The binder covers a patch of beta strands, together with the loops and helices beside them, on a CAT RNA binding domain-containing protein from Erysipelotrichaceae. It is a nanobody, with three variable loops (CDR1, CDR2 and CDR3) on a conserved framework. Every structure and outcome here is a computer prediction, and none comes from an assay.

Target sequence: MDYFYLKTINNNAICATNEYHHEVIILGKAIGIKCNRSFHSLVDKKLIERVFIADNENRKYIETIIGQIPLYIIQSC

Starting nanobody: QVQLQESGGGLVQAGGSLRLSCAVSGITISTANTYWYRQAPGKQRELVAIIFRDGDTNYADSAKGRFTISRDNTKNTVYLQMDNLKPEDTAVYYCNAVRRGTSYWGQGTQVTVSS

Predicted complex (target, then binder):
Amino acid sequence: MDYFYLKTINNNAICATNEYHHEVIILGKAIGIKCNRSFHSLVDKKLIERVFIADNENRKYIETIIGQIPLYIIQSC
Amino acid sequence: QVQLQESGGGLVQAGGSLRLSCAVSGITISTANTYWYRQAPGKQRELVAIIFRDGDTNYADSAKGRFTISRDNTKNTVYLQMDNLKPEDTAVYYCNAVRRGTSYWGQGTQVTVSS
Repeated sequence: MDYFYLKTINNNAICATNEYHHEVIILGKAIGIKCNRSFHSLVDKKLIERVFIADNENRKYIETIIGQIPLYIIQSC
Repeated sequence: QVQLQESGGGLVQAGGSLRLSCAVSGITISTANTYWYRQAPGKQRELVAIIFRDGDTNYADSAKGRFTISRDNTKNTVYLQMDNLKPEDTAVYYCNAVRRGTSYWGQGTQVTVSS
């Protein structure tokens, strides 16, 4: 599955689209710094640790485990 | 029912302008990220522009400086202003709205740019 960069959430999380045009939240150590942040650039799979479909349930879960990412920032993804 | 309806496509000479509209019903567009994609014959669909829920925008390199995405929340409509059109802009243009993990698509509008 290929992912394409949309927006940086923080140092360890980004928003992306997948090949089917779904929005996802991608977690990875330093992915927000290390990834290519050009418009819709291909996300390097080596940086990916976890991928979540960006729905309401996953946004709430991610806020809990990542700690302190405001829900409105995750919801903008 | 959520519906996205594109309009404003057509035939235009190179150097001309078109404004595409994406009229949305069933969801409030300020709660969705909205995308313009295009697909030329024999090519893969490509992302051209995005307007985020917060109003931030971004563009493909091929569109920067020529295309402007905008949103009118009172009309629940997203626009793509296309200026200085080139033959390589010839494609079907699709609007796509994504809200809470659900993706909604219009049926597309044809843009043809003659040389």

Residues are numbered sequentially along each chain, without an antibody numbering scheme. Target residues are marked as such, and all others belong to the nanobody. Each trial edits the best design so far and is compared with it.

Problem: The first trial makes N58D and Y59E in CDR2 of the starting design. How does the variant rank?

Solution: It ranks better, and both edits are carried forward. D58 rests against target F39 as the asparagine did, and position 59 only grazes that ring before and after. The edits add two negative charges, but the contacts do not explain the gain.

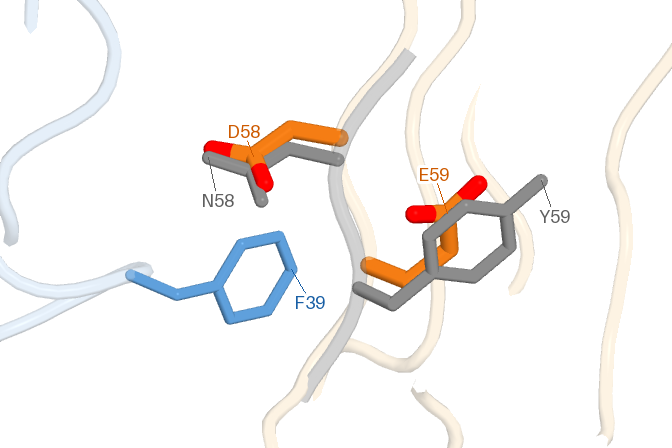
N58D and Y59E near target F39, with old side chains in gray, new ones in orange and target residues in blue. These views use one predicted model apiece and draw its polar contacts as dashes; the description keeps to bonds found in a majority of the models.

Problem: What follows from Y35R in CDR1 together with D54K in CDR2?

Solution: The pair is expected to reduce affinity sharply. Y35 lay against target L6, T17 and E23 and hydrogen-bonded to the glutamate. Arginine gains a salt bridge to target E23 and a hydrogen bond to the target H21 backbone, but leaves the other two residues. D54K removes a salt bridge to target K7. The new polar contacts apparently cannot replace these losses.

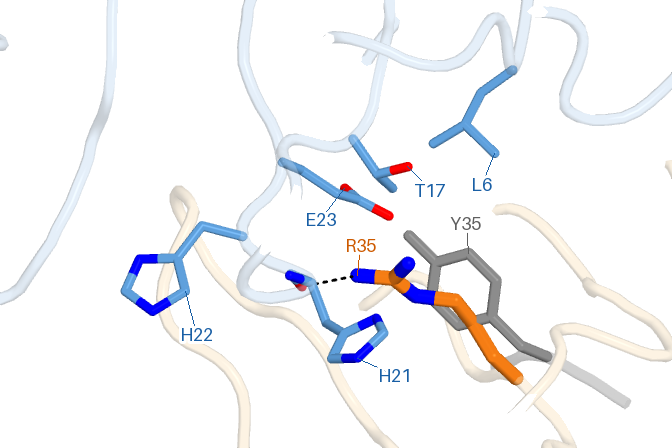
Y35R with target L6, T17, H21, H22 and E23.

Problem: I50G and F52Q both fall in CDR2. What is their effect?

Solution: The variant ranks far worse, with no reliable binding pose. F52 had covered target L6 and K7, while I50 only brushed target L6 and F39. An aromatic ring suits leucine and the hydrocarbon stem of lysine, so a polar replacement may serve poorly. Glycine could also weaken the nanobody's own packing.

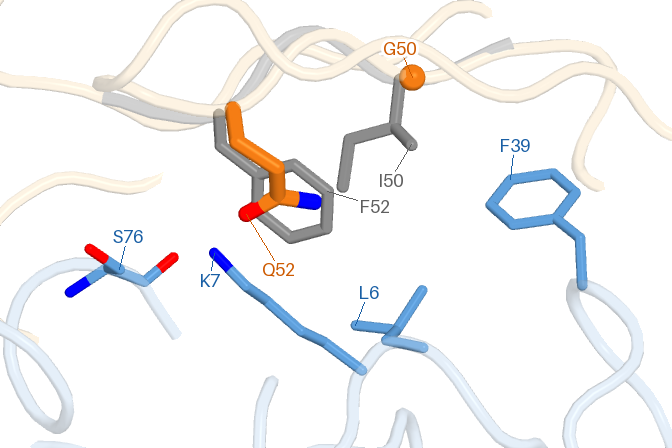
I50G and F52Q with target L6, K7, F39 and S76.

Problem: How does the design fare with N33F in CDR1 and R53L in CDR2?

Solution: It ranks much worse, and the prediction cannot place it with confidence. N33 had hydrogen-bonded to target E23 and the target S76 backbone, and R53 to the target Q75 backbone. Neither hydrophobic side chain can make such bonds, which may outweigh removing a positive charge from near target R59.

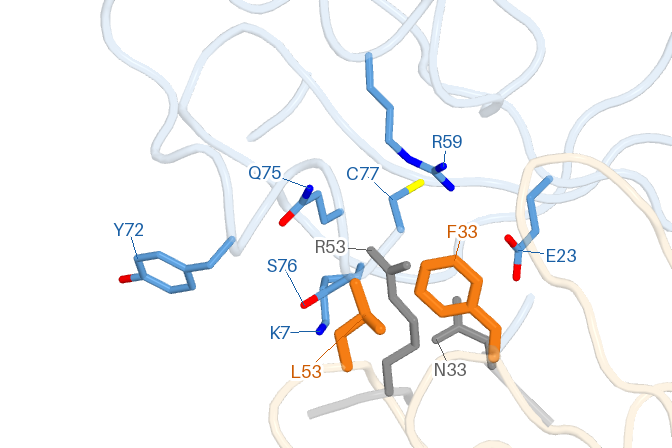
N33F and R53L, laid onto the earlier design's pose, with target E23, R59, Q75 and S76.

Problem: This trial makes V98S and R100N in CDR3. What happens to predicted affinity?

Solution: The edits are expected to enhance affinity, and both join the best design so far. S98 sits against target E23 as valine did. R100 merely leaned on target N56, whereas N100 hydrogen-bonds to its side chain and backbone and also touches target D55. A short amide, able to donate and accept hydrogen bonds, plausibly fits here, although the edits are not tested separately.

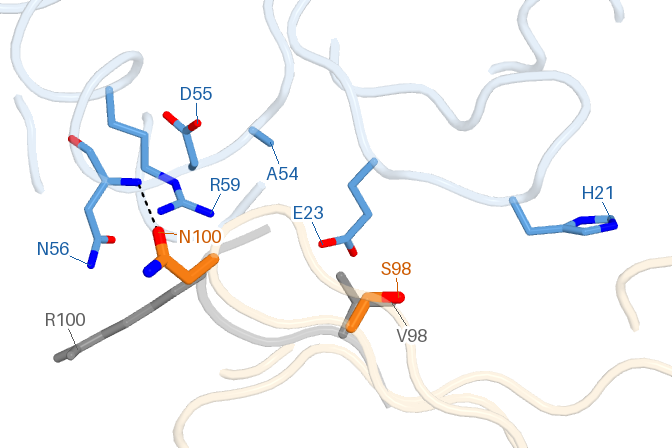
V98S and R100N with target E23, A54, D55 and N56.

Problem: Where does N33R in CDR1, paired with N100G in CDR3, leave the design?

Solution: It ranks far worse. R33 turns the hydrogen bond with target E23 into a salt bridge and bonds to the target C77 backbone, while S98 gains a hydrogen bond to target E23. Glycine, however, gives up both bonds to target N56. That loss, or the bulk of R33, may outweigh the gains.

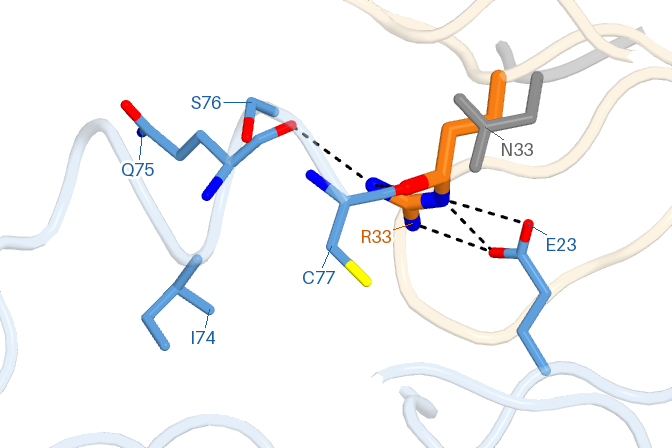
N33R with target E23, Q75, S76 and C77.

Problem: What comes of combining E59T in CDR2 with G101F in CDR3?

Solution: The combination ranks worse. Position 59 still only skims target F39. G101 made a backbone-to-backbone hydrogen bond with target A54, and phenylalanine instead packs against target I25, A54 and I74. Elsewhere, Y35 leaves target T17, Y37 loses its hydrogen bond to target H21, and R53 loses a salt bridge it had formed with target E23. Accommodating the ring may shift the whole nanobody.

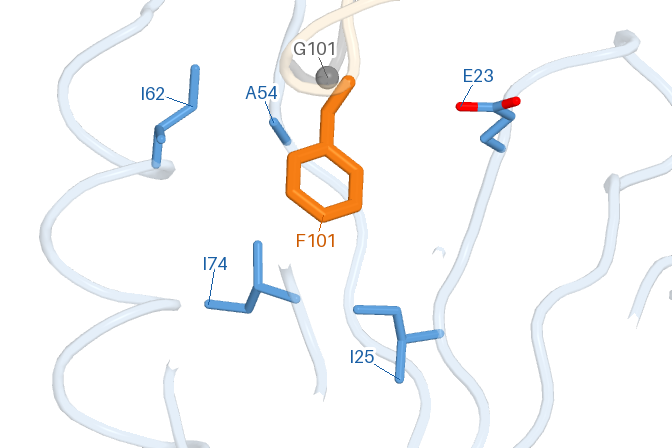
G101F with target I25, A54 and I74, the old binder laid onto the new pose.

Problem: N33P in CDR1 comes with S98V, which restores the original CDR3 valine. What is the outcome?

Solution: A large reduction in affinity is expected. Proline touches target E23 and C77 but has no hydrogen to donate to the glutamate. V98 touches target E23 much as serine did. The R53 salt bridge also goes, so weaker polar bonding around that glutamate is a plausible cause, despite a new bond from S103 to the target H21 backbone.

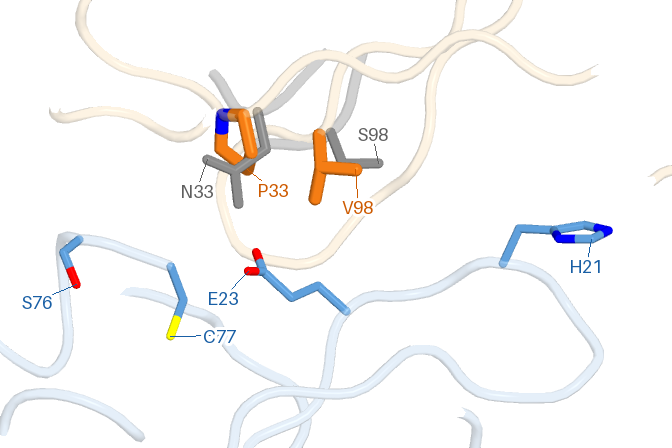
N33P and S98V with target H21, E23, S76 and C77.

Problem: How do the CDR3 edits S98D and S103A compare with the best design so far?

Solution: They rank worse. D98 hydrogen-bonds to the backbone of target E23 but sets a negative charge beside its acidic side chain. The R53 salt bridge and one N100 bond to target N56 disappear. Position 103 remains at the fringe of target H21 and H22, so repulsion at 98 seems the likelier cause.

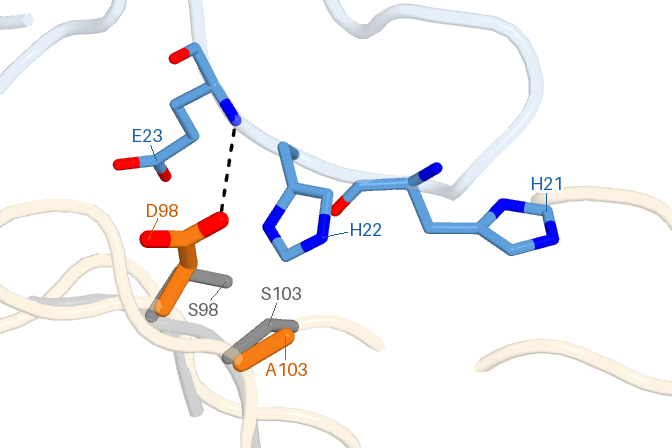
S98D and S103A with target H21, H22 and E23.

Problem: What happens with N33R in CDR1 and N100R in CDR3?

Solution: This pair is expected to reduce affinity greatly. R33 again forms a salt bridge with target E23 and bonds to the target C77 backbone, but R53 loses its own bridge and Y35 leaves target T17. R100 hardly reaches target N56. Both N33R variants also remove the hydrogen bonds of N100, so the two positions cannot be judged apart.

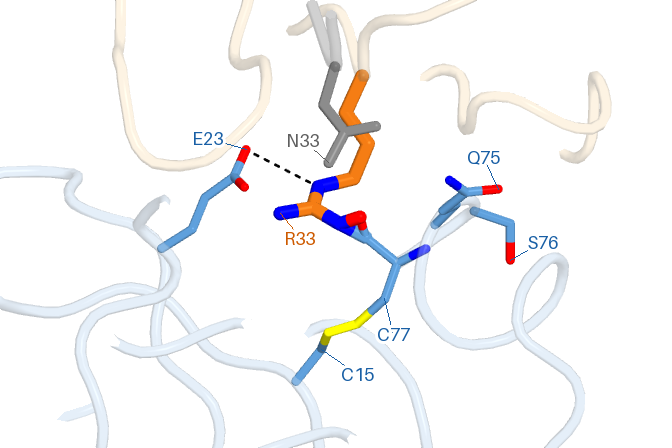
N33R with target C15, E23, S76 and C77.

Problem: The next trial pairs N33L in CDR1 with R53K in CDR2. How does it rank?

Solution: It ranks far worse. Leucine is close to asparagine in size and touches target E23 and C77, but cannot hydrogen-bond through its side chain. Lysine keeps the bond to the target Q75 backbone and stays near target R59, yet loses the bridge to target E23. S98 gains a bond to that glutamate while N100 loses one to target N56. Similar size or charge appears insufficient for this pair.

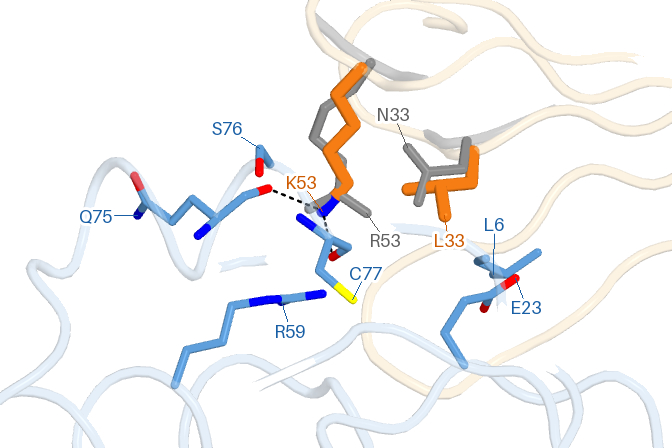
N33L and R53K with target E23, R59, Q75 and C77.

Problem: What do D54E in CDR2 and G101L in CDR3 do to the prediction?

Solution: They are expected to reduce affinity. E54 preserves the salt bridge to target K7. L101 trades the backbone bond with target A54 for packing against target E23, I25, A54 and C77. Some contacts appear elsewhere, but Y35 and Y37 suffer the same losses as with G101F. The repetition suggests that bulk at 101 displaces the nanobody.

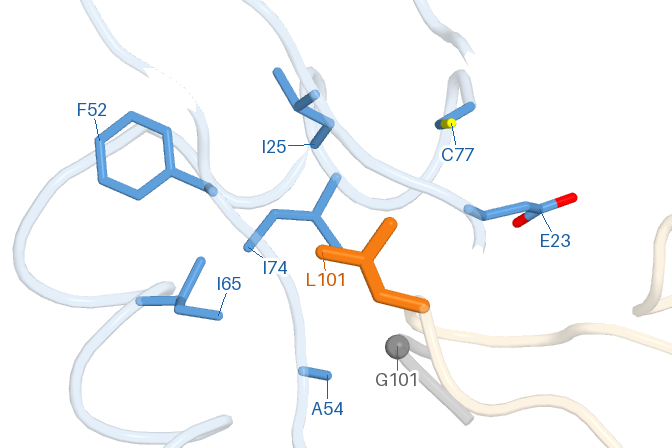
G101L with target E23, I25, A54 and C77, the old binder laid onto the new pose.

Problem: How does a variant with D58I in CDR2 and G101P in CDR3 fare?

Solution: It ranks much worse and has no trustworthy pose. D58 had rested on target F39, and G101 had bonded to the target A54 backbone. Proline lacks a backbone NH and restricts loop shape, which could disrupt that pairing, though D58I may also contribute.

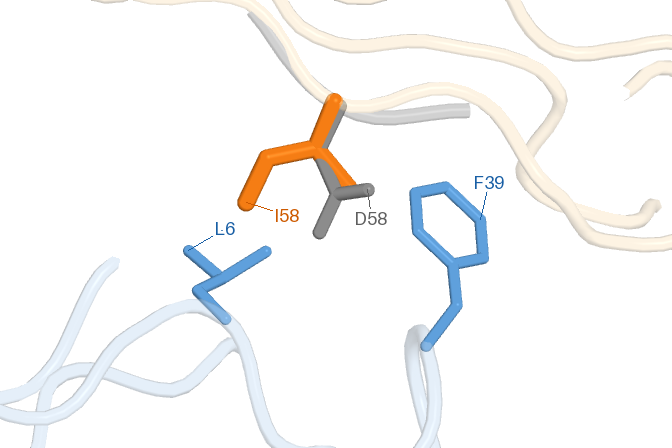
D58I, laid onto the earlier design's pose, with target L6 and F39.

Problem: What results from N33Y in CDR1 plus S98N in CDR3?

Solution: The design ranks far worse. Y33 lies against target L6 and E23 without asparagine's hydrogen bond to the glutamate. N98 adds a bond to the target E23 backbone, but N100 loses one to target N56. Two larger side chains may crowd this part of the interface.

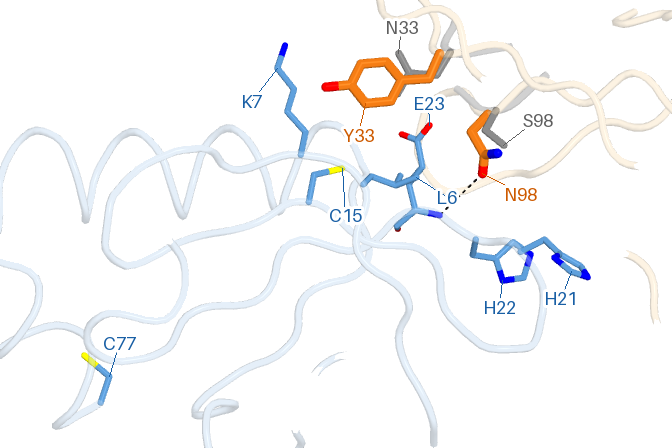
N33Y and S98N with target L6, H21, H22 and E23.

Problem: I50G and R53A shorten two CDR2 side chains. What is the predicted effect?

Solution: They are expected to reduce affinity substantially. Alanine makes no lasting target contact, giving up arginine's bridge to target E23 and its bond to the target Q75 backbone. I50 had little contact to lose, but Y35 leaves target T17 and A60 leaves target F39. Missing polar bonds and looser support within the nanobody could both matter.

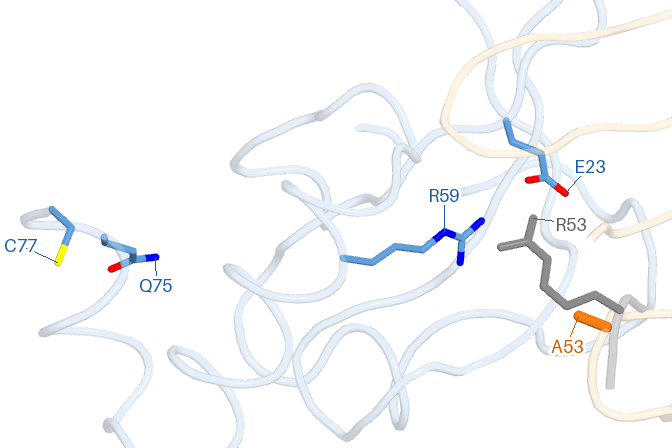
R53A with target E23, R59, Q75 and C77.

Problem: Where does D56L in CDR2, together with S103Y in CDR3, rank?

Solution: It ranks about the same, so the edits are not carried forward. Leucine abandons the salt bridge from D56 to target K7, and R53 loses its bridge too. Tyrosine, unlike serine, settles against target H22 and E23 and bonds to the latter's backbone. Gains and losses may cancel, or these contacts may matter little.

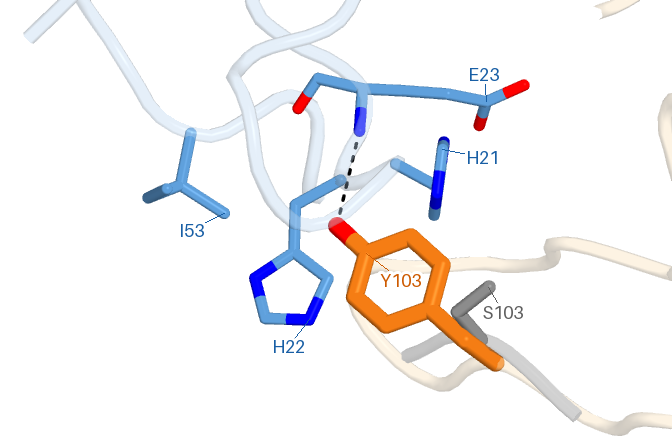
S103Y with target H21, H22, E23 and I53.

Problem: What is the result of F52D and D58F, both in CDR2?

Solution: The variant ranks far worse, and its placement on the target is uncertain. Aspartate might complement the charge of target K7, but it removes the ring that covered that lysine and target L6. A new ring at 58, formerly beside target F39, does not rescue the design. As with F52Q, lost hydrophobic packing is a plausible cause.

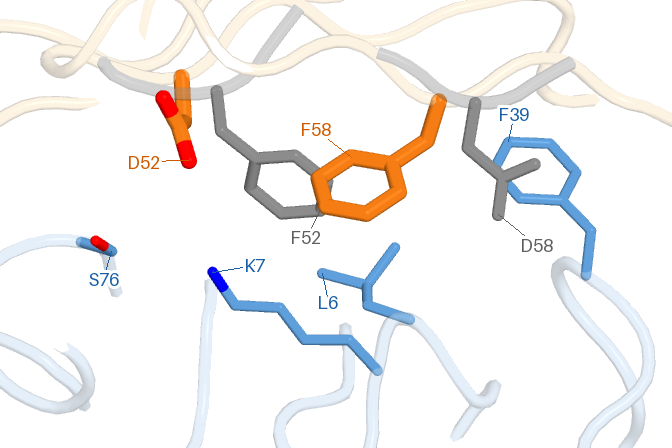
F52D and D58F with target L6, K7, F39 and S76.

Problem: How does N33P in CDR1 perform alongside N100R in CDR3?

Solution: The pair ranks worse. P33 touches target E23 without a hydrogen bond, and R100 only grazes target I53 and D55, losing asparagine's bonds to target N56. The R53 salt bridge and the G101 backbone bond go too. These losses fit the direction of the result but do not explain why it is milder than the other N33P trial.

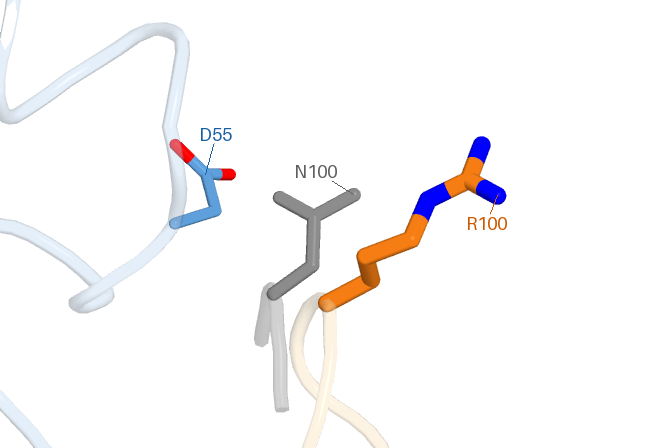
N100R with target D55, the old binder laid onto the new pose.

Problem: What do N33Y in CDR1 and S103F in CDR3 produce?

Solution: They are expected to reduce affinity markedly, and no dependable pose emerges. N33 had hydrogen-bonded to target E23, while S103 lay at the edge of target H21 and H22. Since a ring at 103 appeared in a neutral trial and N33Y in another poor one, position 33 is the stronger suspect.

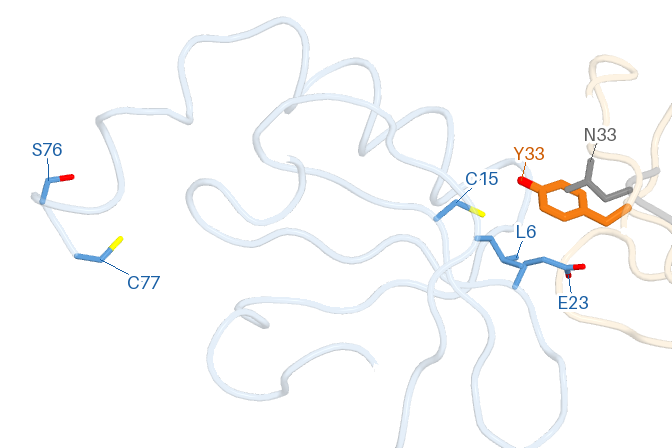
N33Y with target L6, C15, E23, S76 and C77.

The best design overall carries N58D, Y59E, V98S and R100N. It ranks far better than the start, and its interface is predicted with confidence.

Final nanobody: QVQLQESGGGLVQAGGSLRLSCAVSGITISTANTYWYRQAPGKQRELVAIIFRDGDTDEADSAKGRFTISRDNTKNTVYLQMDNLKPEDTAVYYCNASRNGTSYWGQGTQVTVSS

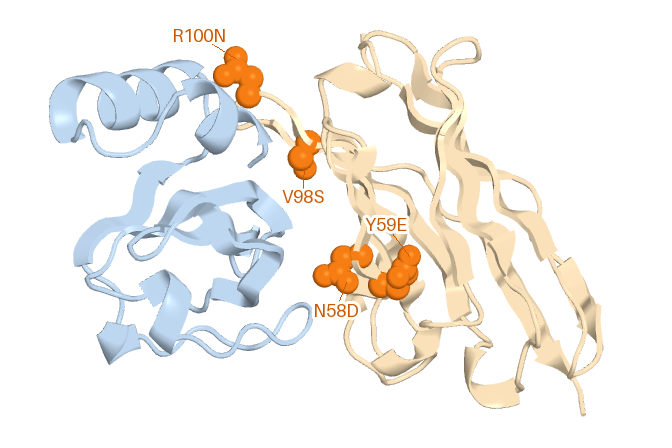
The final complex, with the target in pale blue, the binder in pale orange and side chains that differ from the start as orange spheres.

Because the edits come in pairs, preferences at single positions remain inferences. The predictions favor surrounding target E23 with polar partners: a compact amide at 33, tyrosine at 35 and arginine at 53, with a small, uncharged serine alongside at 98. They favor an aromatic ring at 52 over target L6 and K7, with I50 retained nearby and an acid at 54 to pair with the lysine. In CDR3, they favor asparagine at 100 for hydrogen bonds to target N56, and glycine at 101 for backbone pairing with target A54.

The acidic pair at 58 and 59 is favored for reasons the contacts leave unclear, while 56 and 103 appear more tolerant. Framework residues Y37 and W105 meet target H21, and L47 and A60 meet target F39, but none of these is varied.

The predictions argue against bulky, hydrophobic or proline replacements at 33 and 101, an acid at 98, and polar replacements for the ring at 52. They also disfavor adding a salt bridge or hydrophobic contact at the cost of the existing packing and hydrogen bonds.